Target, the damage-inducible protein DinB from a Chloroflexota bacterium: MDKAALQDLFAYTGWAWDQIRARIPDETTLRTAAPGSGWPALRNCLAHIVLAYDRWVPAIVDLKSRPMPGLAPDDFQTWLQVDAHRRRTRDPLQSHLEAWSDDELRKPHEVDVDGEQIQYSRGELVTHLLLHERGHHGDVTTLFWQLGFDPETVLEYRFHLGRQPRG

Starting nanobody (VHH), numbered sequentially: QVQLVESGGGLVQPGGRLRLSCAASGFTSSIGLMQWYRQSPGTERELVAAILLRVPGTDYGDSVKGRFTISRDNAKTTVYLEMNSLKPEDTATYYCSANANSKIYWGRGTQVTVSS

Backbone model:
Amino acid sequence: MDKAALQDLFAYTGWAWDQIRARIPDETTLRTAAPGSGWPALRNCLAHIVLAYDRWVPAIVDLKSRPMPGLAPDDFQTWLQVDAHRRRTRDPLQSHLEAWSDDELRKPHEVDVDGEQIQYSRGELVTHLLLHERGHHGDVTTLFWQLGFDPETVLEYRFHLGRQPRG
Amino acid sequence: QVQLVESGGGLVQPGGRLRLSCAASGFTSSIGLMQWYRQSPGTERELVAAILLRVPGTDYGDSVKGRFTISRDNAKTTVYLEMNSLKPEDTATYYCSANANSKIYWGRGTQVTVSS
Repeated sequence: MDKAALQDLFAYTGWAWDQIRARIPDETTLRTAAPGSGWPALRNCLAHIVLAYDRWVPAIVDLKSRPMPGLAPDDFQTWLQVDAHRRRTRDPLQSHLEAWSDDELRKPHEVDVDGEQIQYSRGELVTHLLLHERGHHGDVTTLFWQLGFDPETVLEYRFHLGRQPRG
Repeated sequence: QVQLVESGGGLVQPGGRLRLSCAASGFTSSIGLMQWYRQSPGTERELVAAILLRVPGTDYGDSVKGRFTISRDNAKTTVYLEMNSLKPEDTATYYCSANANSKIYWGRGTQVTVSS
């Protein structure tokens, strides 16, 4: 993907996060147990999305991944905690995406992934991280359905585009 | 009209038991989640128990674990809270909530008082 496409995908994931945030009226919904979804609660799924940035942003920026952080019982209990963590990891990535050229995004690098040197471009790793987030939107909509919220279509990319029929 | 009506509150001695009911009516779509909350004067509302209605699942606040049980009667669209081994600290107004149509609905509450 070129720089413009990666920037749009990054903006889409930001927009989708805002849609998720807007549909949860209180913090007890974050913590409500929903064992049939494969996640203990919405909190756990959202934390997984956010903590993947702690693992992969170092690989994208510094060419060395970090282990996926564990989720402590007191972590991600509130939107303040979730939102603060997301900004801390996404804001630096956004700044780098604005600064990198198409050539820098395509350039192959030897990247340390859990002690193994593997060739990736920065563009490939950004794509991986954003598609990983998008993949978990399916889990989020399943959790929404179980909790009594509308699971449907809110997170589709076409709604991010905001296109209207031609008049 | 959508309604949630709590009942079953009252005065009880420590160690006693009560059964609260929350009757739901007027909902046009299936309810996904029903919960019991409680609030004492000067405190924030506290989650007591939750039950998923579209899939199996229950959860409880730490302060009531092992003492309270949430259950449902789908034929009557009613959710129950069985409260055992009641303590003075359980004194509160108990509220029922329901998630349906991407909204949270609240009942008016029922008072539980645990006093010797």

All structures and effects on binding were predicted by computation, and none was measured experimentally.

The binder bearing D59N was predicted to stick to the target about as well as the reference, initially the starting nanobody. In CDR2, D59 had rested against target A33, whereas N59 made no consistent contact. Neither that contact nor the negative charge seemed important here, and D59 was retained.

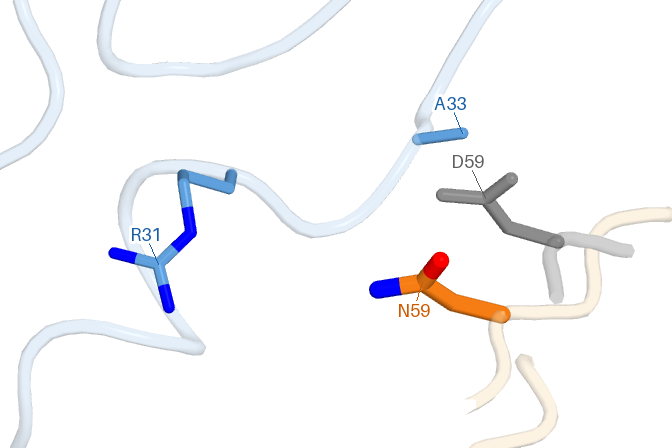
D59N near target R31 and A33, with the old side chain in gray, the new one in orange and target residues in blue. Each close-up shows one of several predicted models, with close polar atoms joined by dashes; a bond that most other predictions lack is treated as absent in the text.

With S29G/V55I swapped in, the nanobody ended up a weaker predicted binder, and the reference stood. S29 in CDR1 had made no lasting contact, while V55 in CDR2 had packed against target W145 and Q146. The candidate could not be placed reliably on the target, leaving the loss unexplained.

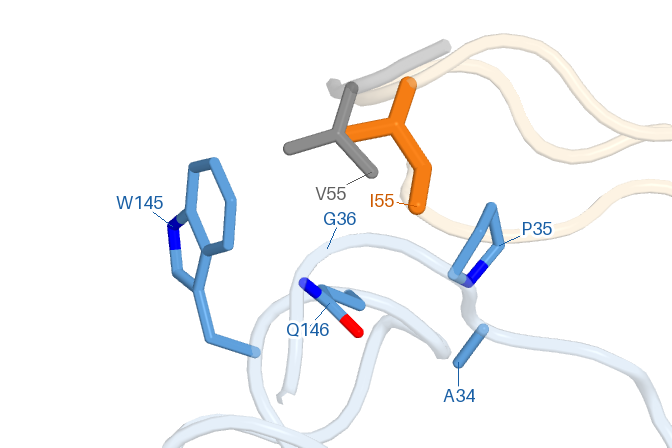
V55I with target A34, P35, G36, W145 and Q146.

Under L53G/G57F/S102N, the modelled complex stayed about as stable as before. CDR2 position 53 remained out of contact, but F57 reached target A33 and P35, which glycine had not. In CDR3, N102 kept a hydrogen bond to the target D150 backbone and packed against that residue, but lost serine's backbone bond to G148 and its contact with F149. Binder R54 and N99 also gained contacts around target G148. Gains and losses may have cancelled, and no swap was kept.

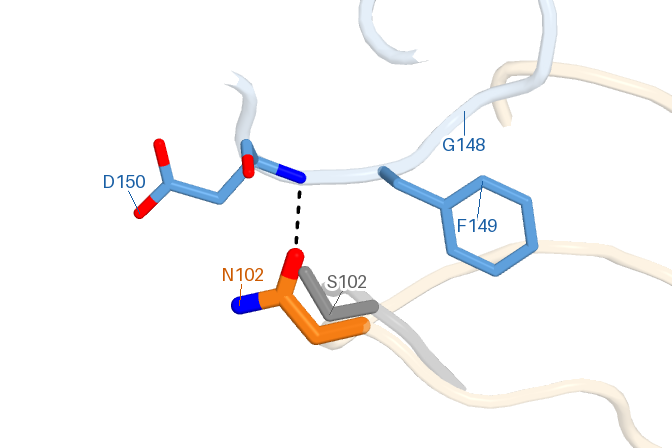
S102N with target G148, F149 and D150.

In comparison to the reference, the binder carrying G32N/N101L/S102Y showed a predicted loss of affinity and was set aside. G32 in CDR1 and N101 in CDR3 had both grazed target G148, and S102 had lain along the G148–D150 loop. Larger side chains might have crowded this close approach, although no dependable binding mode emerged to show it.

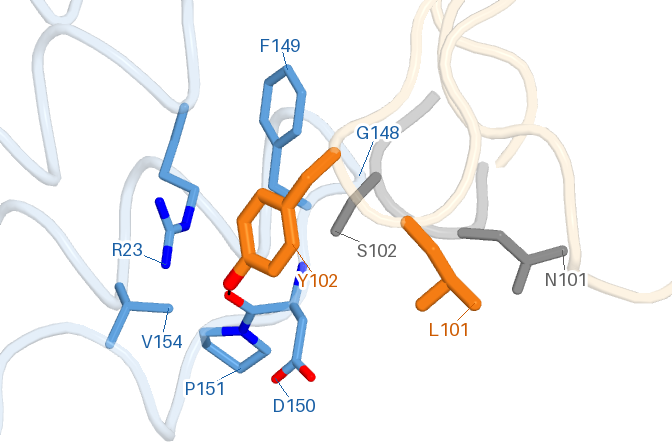
S102Y and N101L with target R23, G148, F149, D150, P151 and V154.

As for G32S/P56Y/D59W, this candidate was predicted to bind more loosely and was also discarded. Binder G32 had lightly touched target Q146–G148, P56 in CDR2 had brushed target P35, and D59 had contacted target A33. All three replacements added bulk, but the resulting placement was uncertain and none could be singled out.

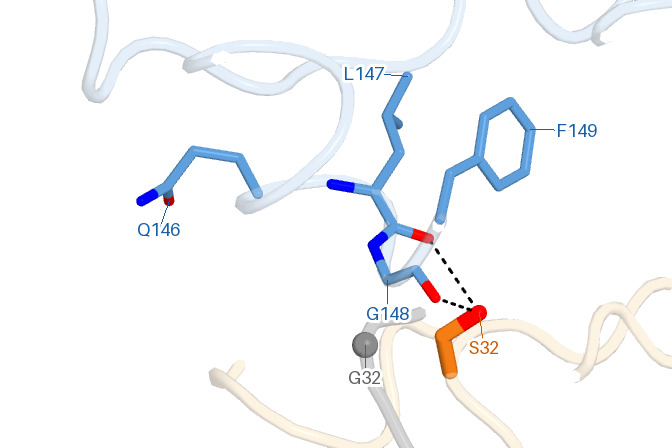
G32S with target Q146, L147, G148 and F149.

Carrying V55I/G57F/D59N, the binder was greatly improved in predicted binding and became the reference. I55 kept valine's contacts with target W145 and Q146 and extended to P35. F57 covered target A33 and P35, and N59 lay against A33. Framework residue Y37 lost its hydrogen bond and packing with target T28. The two larger hydrophobic side chains plausibly worked together to bury the nonpolar A33–P35 loop. Each swap had appeared earlier without a gain, so the combination seemed to matter.

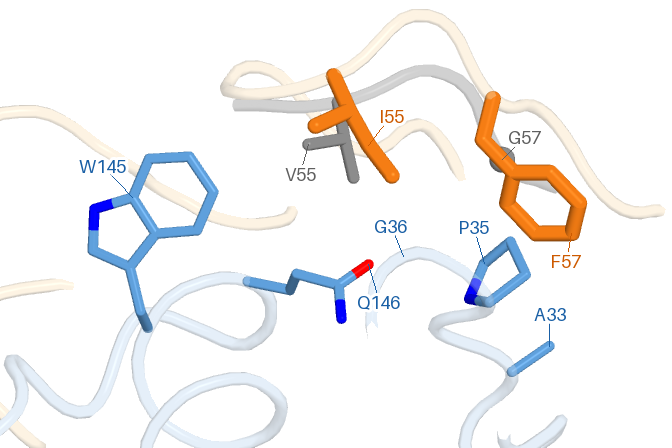
V55I and G57F with target A33, P35, G36, W145 and Q146.

The binder bearing N59I was predicted to stick far less well than the reference, so N59 stayed. Asparagine had packed against target A33, whereas the isoleucine variant had no well-defined position on the target. Given the earlier aspartate, asparagine and tryptophan candidates, this site appeared to suit a small polar side chain better than a branched or bulky hydrophobic one.

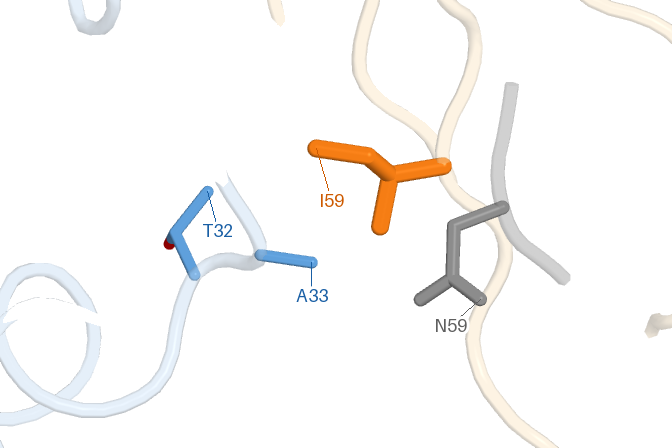
N59I with target T32 and A33.

Swapping in S29G/L53F gave a stronger predicted binder, which became the reference. Neither CDR1 position 29 nor CDR2 position 53 made a steady target contact before or after, so contacts did not explain the gain. An indirect effect on loop shape was possible, but the two contributions could not be separated.

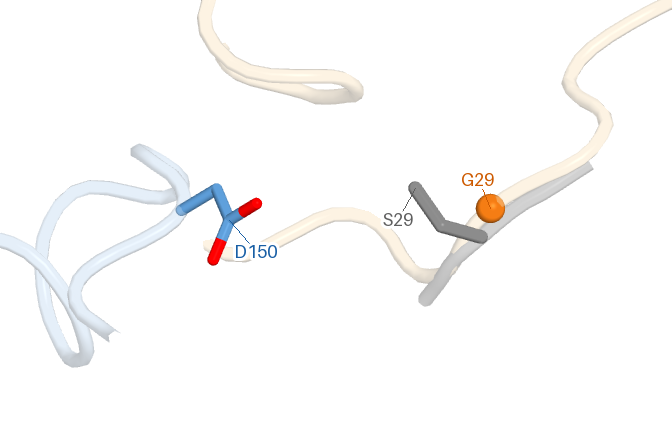
S29G with target D150.

Owing to L33H/F57W, the modelled complex weakened sharply, and both swaps were dropped. Binder L33 in CDR1 had packed against target L147, and F57 against target A33 and P35. Histidine put a polar ring into a contact between leucines, and tryptophan demanded more room than phenylalanine. Either could have been responsible, as the candidate yielded no trustworthy pose.

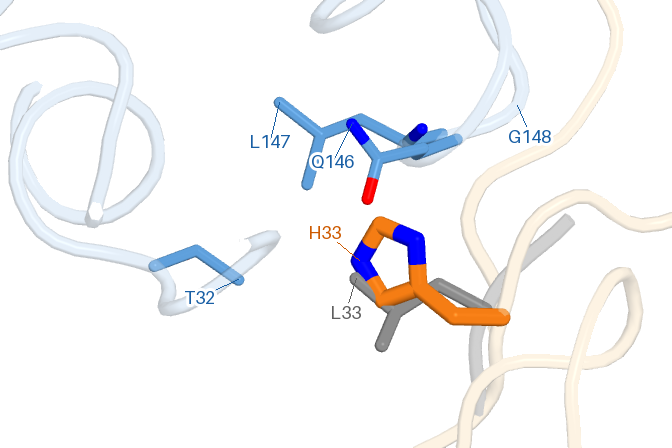
L33H, overlaid on the earlier design's pose, with target T32, Q146, L147 and G148.

Compared with the reference, the binder carrying L33Y/F57S/A100L showed a large predicted loss of affinity and was not pursued. Serine removed the ring that had covered target A33 and P35. Tyrosine added bulk where binder L33 had met target L147, as did leucine where A100 in CDR3 had skimmed target G148. Lost packing and crowding were both plausible, but the bound arrangement was too uncertain to distinguish them.

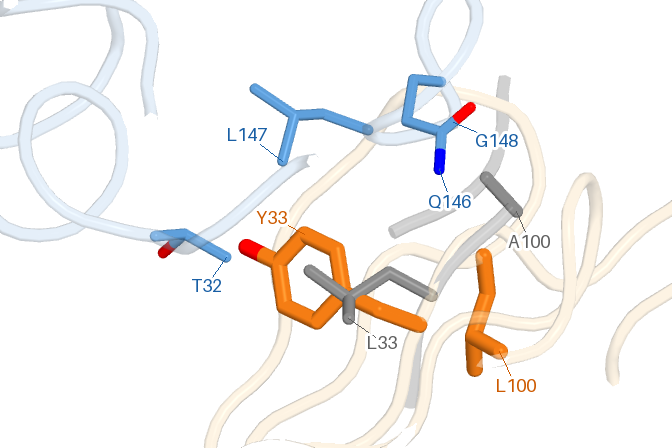
L33Y and A100L with target T32, Q146, L147 and G148.

With G32A alone, the binder was predicted to hold the target more tightly, and this candidate became the reference. Glycine had lightly touched target Q146 and G148. Alanine also brushed W145 and L147, while neighbouring binder L33 lost its packing against L147. A methyl group may have fitted the end of this target helix or stiffened CDR1. The larger, polar serine and asparagine had appeared only in weaker candidates, though alongside other swaps.

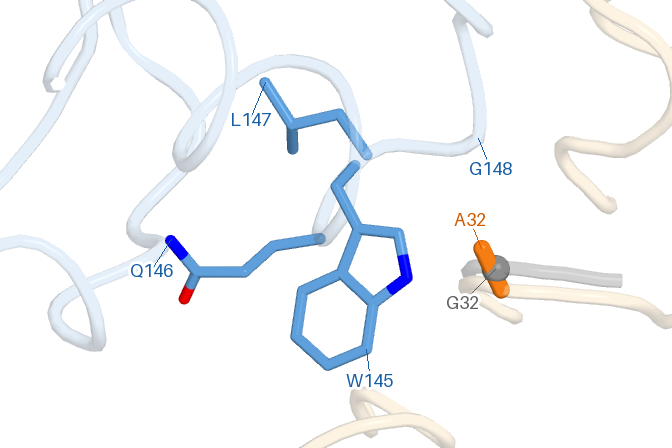
G32A with target W145, Q146, L147 and G148.

Carrying A32G/R54K/F57H, the binder was severely impaired in predicted binding, and the reference was kept. Contacts changed only modestly. In CDR2, K54 preserved arginine's packing and backbone hydrogen bond with target W145, and H57 still met target A33 and P35. Binder G32 lost its light touch on W145, and I55 exchanged P35 for Q146. Binder L33 regained L147, and N59 gained a hydrogen bond to the target A33 backbone. Removing the helpful methyl probably contributed, and lysine and histidine may have made similar contacts less favorably.

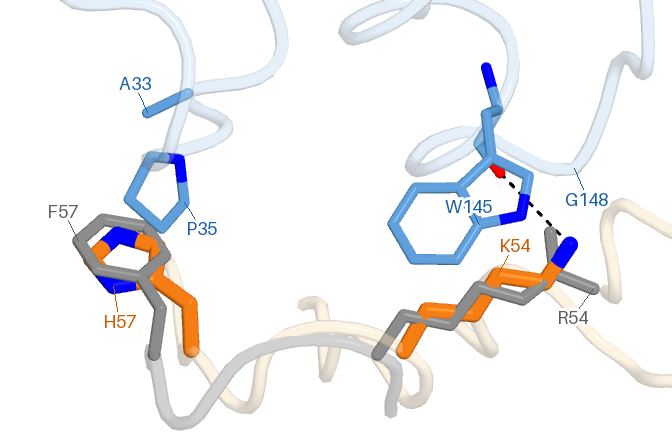
R54K and F57H with target A33, P35, W145 and G148.

The binder bearing R54Q was predicted to stick much more weakly than the reference and could not be positioned with confidence. R54 had packed against target W145 and hydrogen-bonded to its backbone. Arginine's long, positively charged side chain suits both an aromatic ring and the exposed carbonyls at a helix end, and the shorter, neutral glutamine probably could not substitute. R54 was retained.

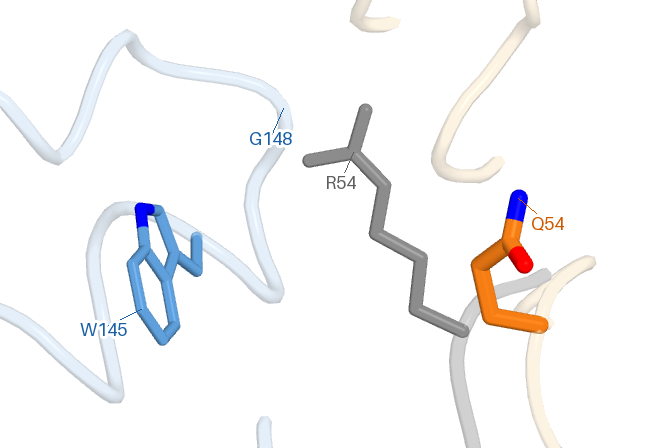
R54Q with target W145 and G148.

Swapping in Q35H/I104N produced a far weaker predicted binder with no settled pose, and neither swap was kept. Binder Q35 in CDR1 had only grazed target T32, whereas I104 in CDR3 had packed against target P25 and F149. A polar amide would suit those nonpolar rings poorly, although a contribution from the histidine could not be excluded.

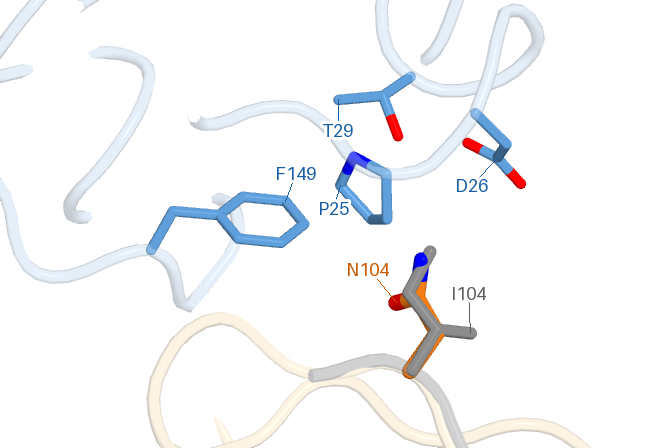
I104N, overlaid on the earlier design's pose, with target P25, D26, T29 and F149.

With N59D, the modelled complex remained about as stable as before, and the reference was unchanged. Both residues packed against target A33. As in the first candidate, the charge made little difference, suggesting that asparagine had not driven the gain from V55I/G57F/D59N.

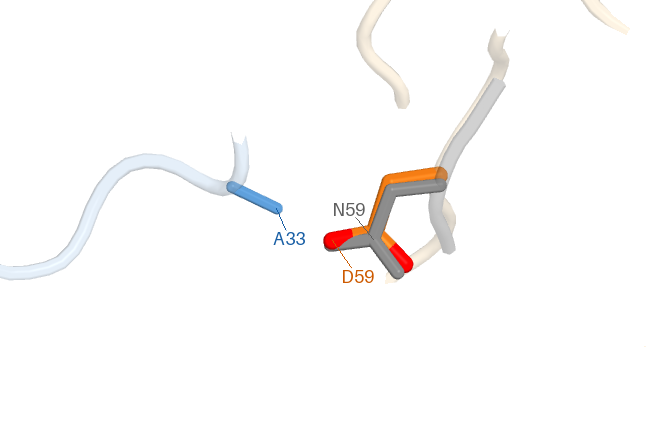
N59D with target A33.

In comparison to the reference, the binder carrying I55V/F57G/N59D showed a large predicted loss of affinity and was rejected. These reversions shortened the side chain lying between target P35 and W145 and removed the ring over target A33 and P35, and no reliable pose remained. Because N59D alone had been neutral, the loss pointed to I55, F57 or both.

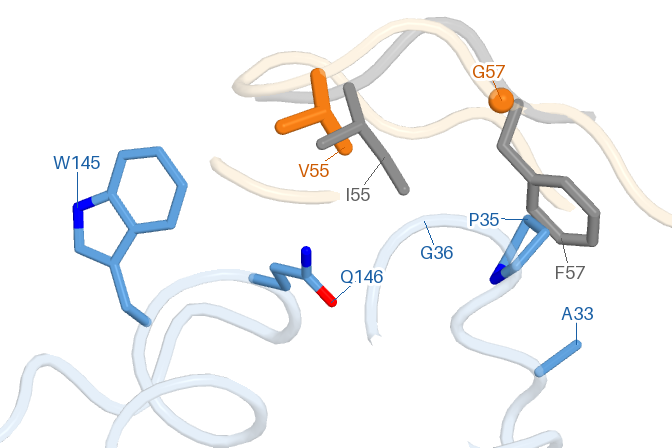
I55V and F57G with target A33, P35, G36, W145 and Q146.

The best design carried S29G/G32A/L53F/V55I/G57F/D59N and was predicted to bind far better than the starting nanobody, with a confidently modelled interface.

Final sequence: QVQLVESGGGLVQPGGRLRLSCAASGFTGSIALMQWYRQSPGTERELVAAILFRIPFTNYGDSVKGRFTISRDNAKTTVYLEMNSLKPEDTATYYCSANANSKIYWGRGTQVTVSS

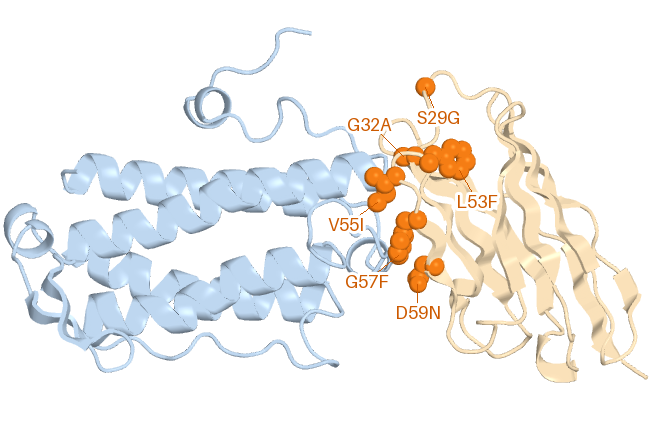
The final complex, with the target in pale blue, the binder in pale orange and side chains that differ from the start as orange spheres.

Overall, the predictions favored hydrophobic coverage of the target's A33–P35 loop together with backbone hydrogen bonds along W145–D150. In CDR2, this meant I55 and F57 together around target P35, arginine at 54 against target W145, and a small polar residue, asparagine or aspartate, at 59. Binder L52, never varied, packed against target A34 and Q146. Alanine was preferred to glycine at binder position 32, and G29 with F53 helped without steady contacts. In CDR3, N99, also never varied, bonded to the target L147 backbone, S102 to the G148 and D150 backbones, and hydrophobic I104 covered target P25 and F149.

The predictions argued most directly against glutamine at binder position 54 and isoleucine at 59. They also disfavored replacing F57, placing aromatic rings at binder position 33, adding bulk at 100–102 and making 104 polar, although those swaps were assessed only in combinations.